# Shaping a nanobody against a Lactiplantibacillus SRPBCC protein

The surface this nanobody covers on its target, an SRPBCC family protein from Lactiplantibacillus, combines a largely hydrophobic helical stretch with several loops, one carrying a tryptophan and others offering polar side chains and backbone groups.

Target sequence: MTTALFTNQVLTQATPATVRALLADPLNLPAWATAITTVKPTATGYVLQRSGSVFDQPEQLQVTVGADQVVYHSEGGQLGYEIVFTMTPLAERTAVQEEVSLTTTPPSWLPLPLVKPVMQRDFQRKLGQLATLAEEQPNDD

Starting nanobody (VHH): QVQLQESGGGLVQAGGSLRLSCAVSGISVSSSFMYWYRQAPGKQRELVAIILFGGLIAYADSAKGRFTISRDNTKNTVYLQMDNLKPEDTAVYYCNAVDRGVDYWGQGTQVTVSS

Numbering runs sequentially along each chain, without an antibody scheme. The structures are all models, and every effect on binding is computed from them rather than measured. Each step makes one or more swaps in the reference, meaning the best design so far, and is compared with it.

## The helix and the Gln78 loop

Let's talk about A58V, in CDR2, which is predicted to help binding. The binder's Ala58 touches only Leu114 on the target's helix, whereas valine also reaches Val115 and Val118. The added hydrophobic contact probably outweighs the loss of framework Leu47's contacts with target Pro111 and Leu114. Val58 joins the reference.

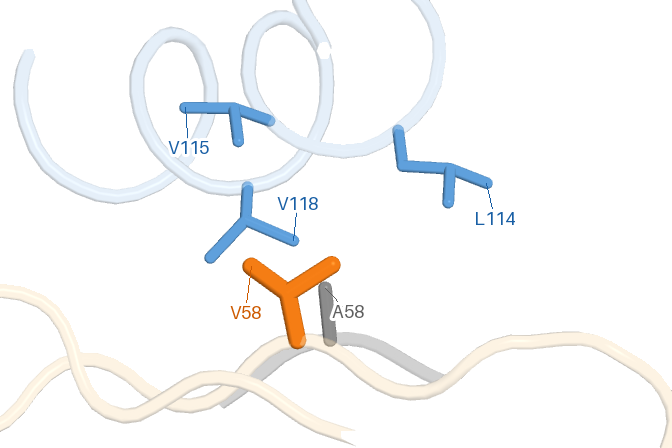
A58V beside target Leu114, Val115 and Val118, with the old side chain gray, the new one orange and target residues blue, as in all the close-ups. The close-ups each come from a single predicted structure, whose polar contacts are dashed; the discussion ignores those that don't recur across predictions.

Consider D99G, in CDR3: predicted affinity falls sharply. The binder's Asp99 hydrogen bonds to target Gln78, while glycine only grazes Gln78 and Trp109, and neighboring Arg100 loses its contact with target Gln57. New contacts with target Pro111 and Met119 don't compensate, suggesting that the hydrogen bond matters. Asp99 stays.

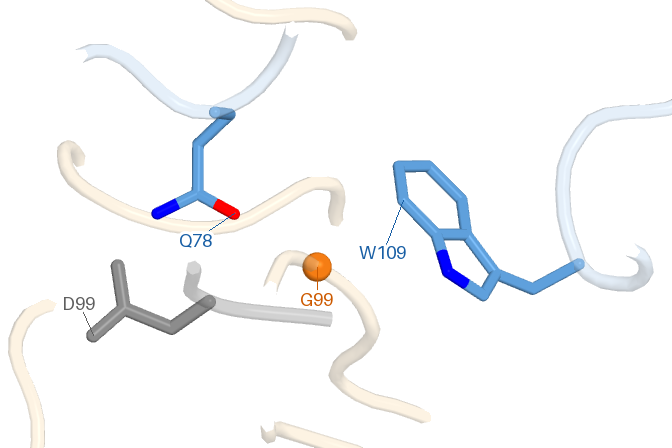
D99G with target Gln78 and Trp109.

What I57T/R100N produces in the model is weaker binding. CDR2 position 57 hardly meets target Val118 with either side chain. In CDR3, Asn100 keeps the backbone hydrogen bond to target Gln78 but gives up arginine's contact with Gln57. That loss is a plausible cause, though the swaps can't be separated, and neither is kept.

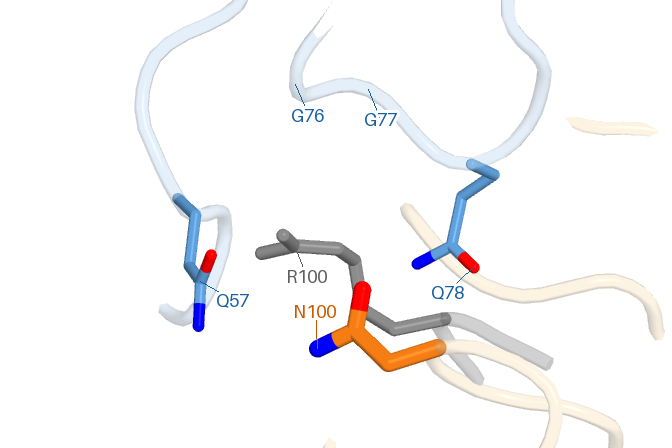
R100N with target Gln57, Gly76, Gly77 and Gln78.

F33K, in CDR1, is worth a look because it severely impairs predicted binding. The binder's Phe33 rests against target Gln78, Leu79 and Trp109; with lysine, the nanobody can't be placed reliably. A flexible, charged side chain is presumably a poor substitute for a ring among these mostly hydrophobic neighbors. Phe33 remains.

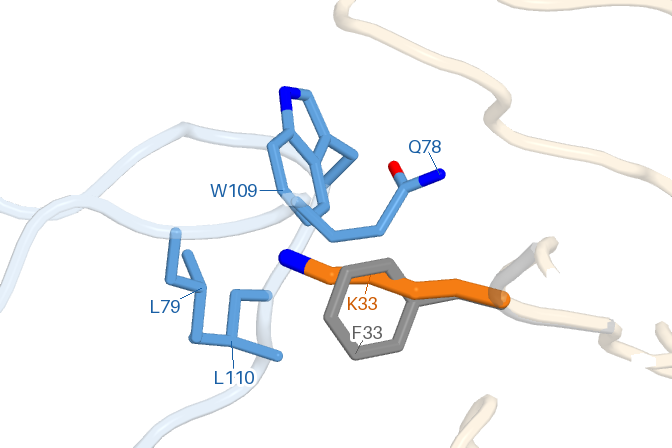
F33K, laid onto the earlier design's pose, with target Gln78, Leu79, Trp109 and Leu110.

R100Y appears to improve binding in the model. Tyrosine preserves both of Arg100's interactions, the contact with target Gln57 and the backbone hydrogen bond to Gln78. It also lies against Gly77 and Gln78 and hydrogen bonds to the Gln57 backbone. A flat ring with a polar tip seems well suited to this exposed stretch of loop, and Tyr100 is carried forward.

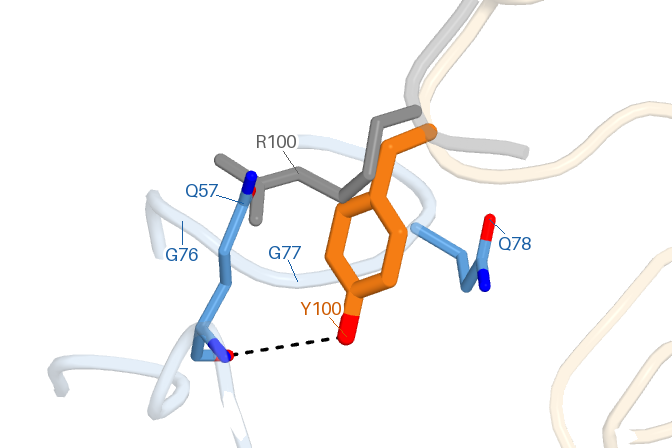
R100Y with target Gln57, Gly76, Gly77 and Gln78.

## The Gly52 loop and the helical face

Let's talk about S30G, in CDR1, which leaves predicted binding about the same. The binder's Ser30 touches target Gly52 and hydrogen bonds to its backbone, while glycine merely skims that loop. Neighboring Ser31 picks up a contact with target Ser53, which may offset the loss. The reference keeps serine.

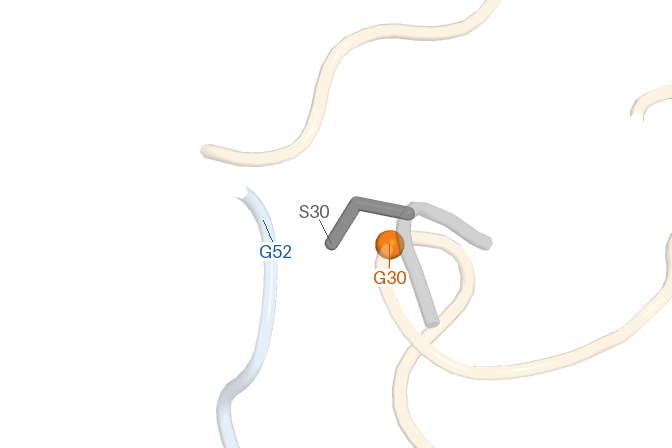
S30G with target Gly52.

Consider Y59P, in CDR2, which lowers computed affinity. Both side chains make only glancing contact with target Leu114, so the contacts don't explain the drop. Proline may disturb the backbone next to the binder's Val58. Tyr59 stays.

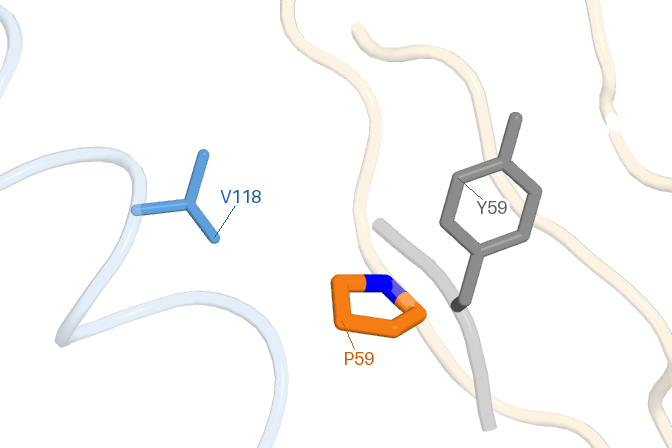
Y59P with target Val118.

What L52F/D103E produces is tighter predicted binding. In CDR2, Phe52 keeps leucine's contact with target Val115 and extends to Met119. In CDR3, the longer Glu103 reaches target Trp109, where aspartate had no stable partner. Meanwhile, the binder's Ser30 lets go of target Gly52, and Phe33 of Gln78. Extra reach toward hydrophobic surface could explain the gain, but neither swap can be credited alone. Both enter the reference.

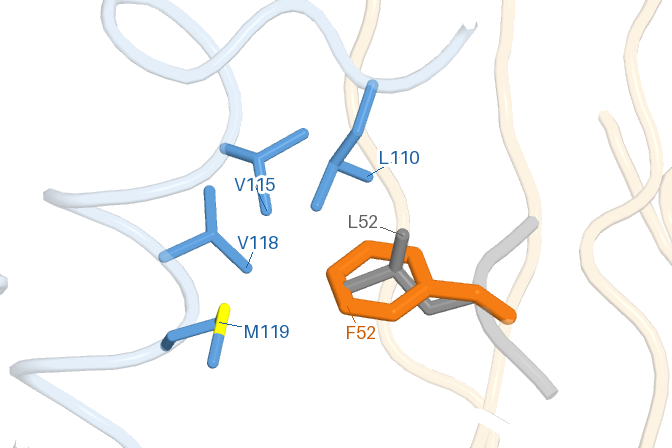
L52F with target Leu110, Val115, Val118 and Met119.

## Around Gln78

I57A/D99N is worth a look because it greatly weakens modelled binding. Position 57 remains marginal to target Val118. Asn99, though close to aspartate in shape, loses the hydrogen bond to target Gln78, and the binder's Phe33 and Glu103 slip off Leu110 and Trp109, respectively. This echoes D99G, but Ala57 may contribute too. The pair is dropped.

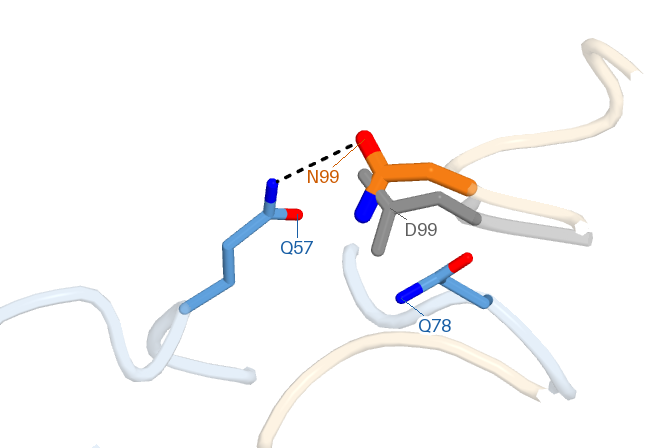
D99N with target Gln57 and Gln78.

F33Y/D99S appears to impair binding in the model, and the pose shifts. Ser99 loses the hydrogen bond to target Gln78. Tyr33 keeps Trp109, trades Leu79 and Leu110 for Gln78, and hydrogen bonds to the target's Val54 backbone. The binder's Phe52 leaves Met119 for Val54 and Leu110, Phe53 gains a backbone hydrogen bond with target Ser53, and Ser31 loses its bond to target Asp56. Neither swap is adopted.

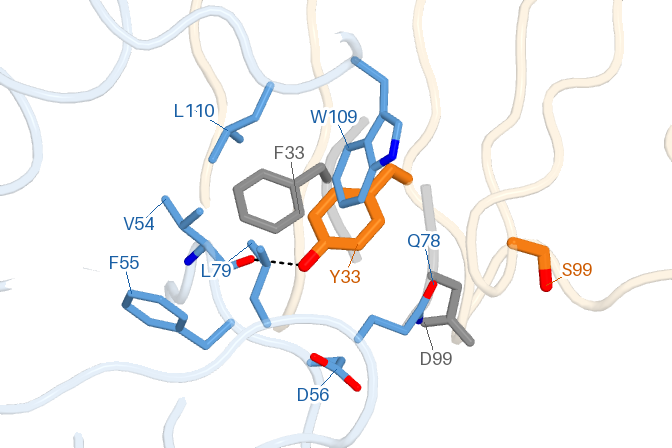
F33Y/D99S with target Val54, Phe55, Asp56, Gln78, Leu79, Trp109 and Leu110.

Let's talk about D99S alone, which hurts predicted binding badly. The hydrogen bond to target Gln78 goes again, as do the contacts of binder Phe33 with Leu110, Phe52 with Met119, and Glu103 with Trp109. Since the previous pair suffers less, Tyr33 seems to cushion this loss, perhaps through the shifted pose. Glycine, asparagine and serine all miss the bond, which argues for the carboxylate, a strong acceptor for glutamine's amide. Asp99 is retained.

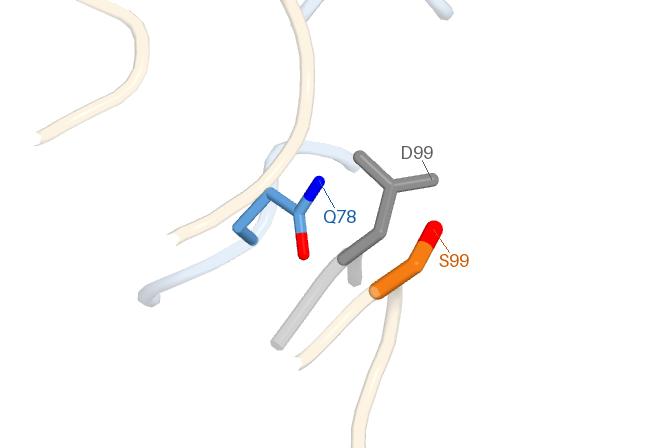
D99S with target Gln78.

## CDR1 and the Trp109 loop

Consider S30G on the current reference, where predicted affinity is essentially neither raised nor lowered. Ser30 now only brushes target Ser51 and Ser53, so there is little to lose, and the binder's Ser28 coming away from target Phe55 has no evident cost. Serine stays, though it seems dispensable.

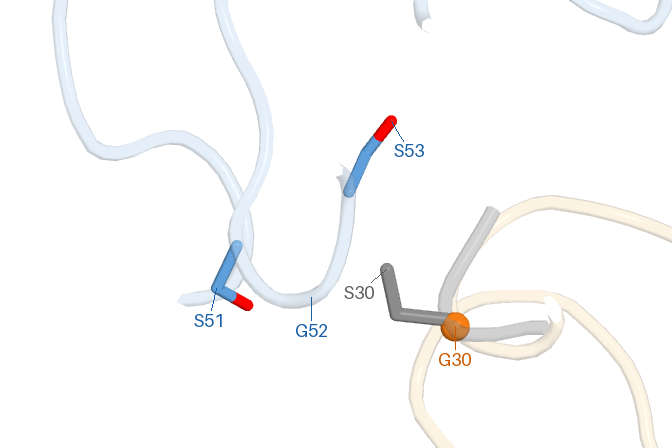
S30G with target Ser51, Gly52 and Ser53.

What F33I/L56K produces is much weaker predicted binding, with no trustworthy arrangement of the complex. The swaps remove the ring that meets target Leu79, Trp109 and Leu110, along with the CDR2 leucine that meets Val118 and Asp122. Lysine might in principle pair with Asp122, but nothing here supports that. Either swap could be responsible, and both are discarded.

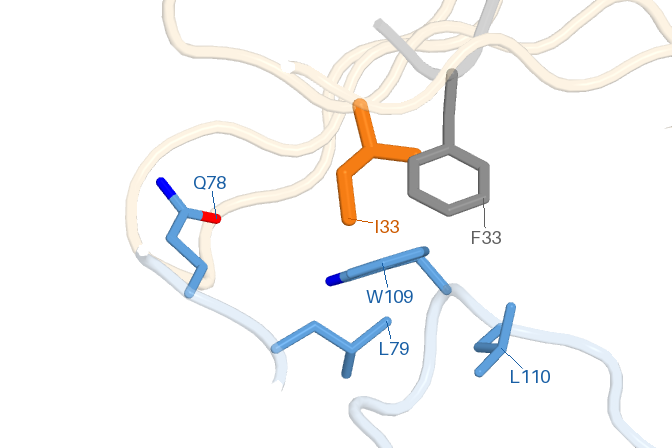
F33I with target Gln78, Leu79, Trp109 and Leu110.

S32Q, in CDR1, is worth a look because it reduces computed affinity. Serine scarcely reaches target Gln78, whereas glutamine hydrogen bonds to it, and the binder's Ser30 regains its bond to Gly52. However, binder Ser31 loses its backbone bond to Gln78, Ser28 leaves Phe55, and Asp99 sits close to the target's like-charged Asp56. The new bonds apparently cost more than they return, so Ser32 stays.

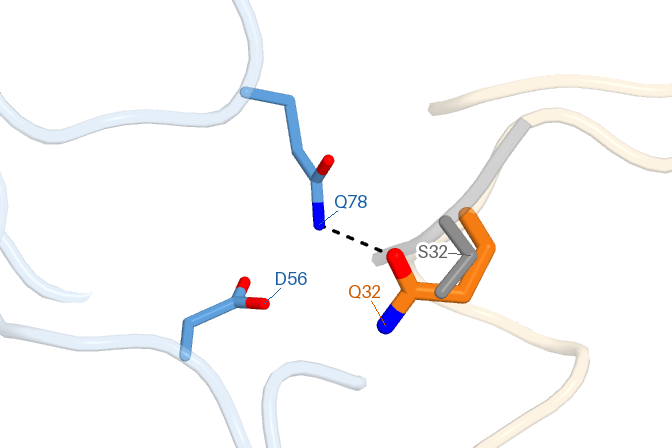
S32Q with target Asp56 and Gln78.

G101F, in CDR3, appears to damage predicted binding severely. Gly101 only lightly touches target Trp109, and phenylalanine leaves the model without a dependable pose. The ring may not fit, or the loop may need glycine's flexibility to position the binder's Asp99 and Tyr100. Glycine is kept.

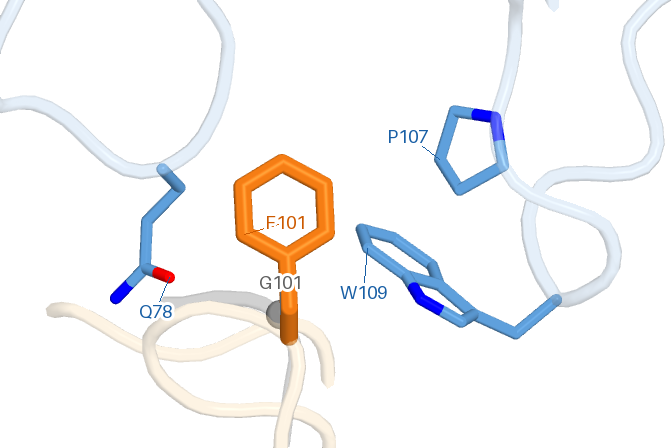
G101F with target Gln78, Pro107 and Trp109.

Let's talk about F33Y/Y35L, in CDR1, which is predicted to hurt binding greatly and yields no convincing placement. Leucine cannot make the hydrogen bond from the binder's Tyr35 to the target's Trp109 backbone, and Tyr33 adds a hydroxyl beside target Leu79, Trp109 and Leu110. Tyr33 does allow a pose alongside Ser99, which casts suspicion on Leu35 without isolating it. The reference is unchanged.

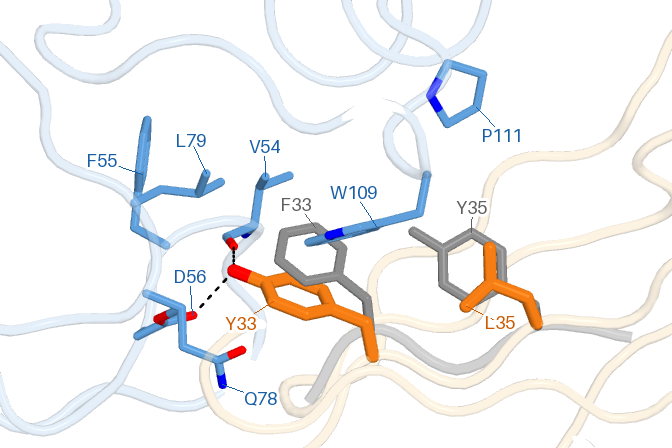
F33Y/Y35L with target Val54, Phe55, Asp56, Gln78, Leu79, Trp109 and Pro111.

## The whole interface

The best design carries L52F/A58V/R100Y/D103E. Its interface is modelled with confidence, and it is predicted to bind far better than the starting nanobody.

Final sequence: QVQLQESGGGLVQAGGSLRLSCAVSGISVSSSFMYWYRQAPGKQRELVAIIFFGGLIVYADSAKGRFTISRDNTKNTVYLQMDNLKPEDTAVYYCNAVDYGVEYWGQGTQVTVSS

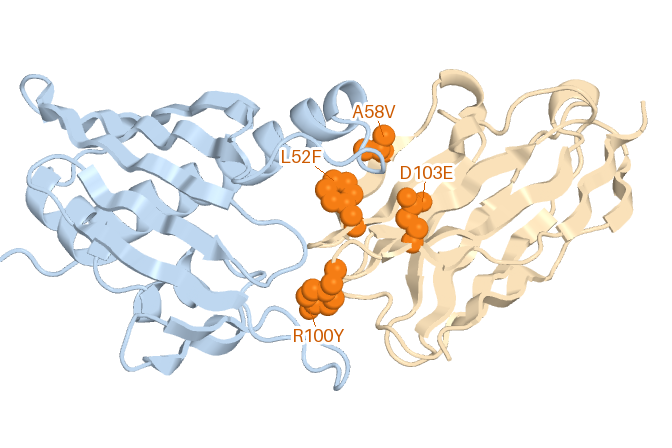
The final complex, with the target pale blue, the binder pale orange and side chains that differ from the start as orange spheres.

Along the target's helix, from Leu114 to Asp122, the predictions favor hydrophobic coverage from CDR2: valine at 58, the original Leu56, and phenylalanine at 52, whose support comes jointly with Glu103. Around target Trp109, they favor Phe33 for its ring, Tyr35 for its hydrogen bond to the target backbone, and glycine at 101, with the binder's Val98 and Glu103 also touching the tryptophan.

At target Gln78 and Gln57, they favor precise polar pairing: aspartate at 99, tyrosine at 100, and a small Ser32 that leaves the backbone bond from binder Ser31 intact. Position 30 accepts serine or glycine.

The predictions argue against replacing Asp99, even with similar polar residues, and against lysine at 33, proline at 59 or a bulky ring at 101. They also caution against adding a hydrogen bond to Gln78 at the expense of one already there.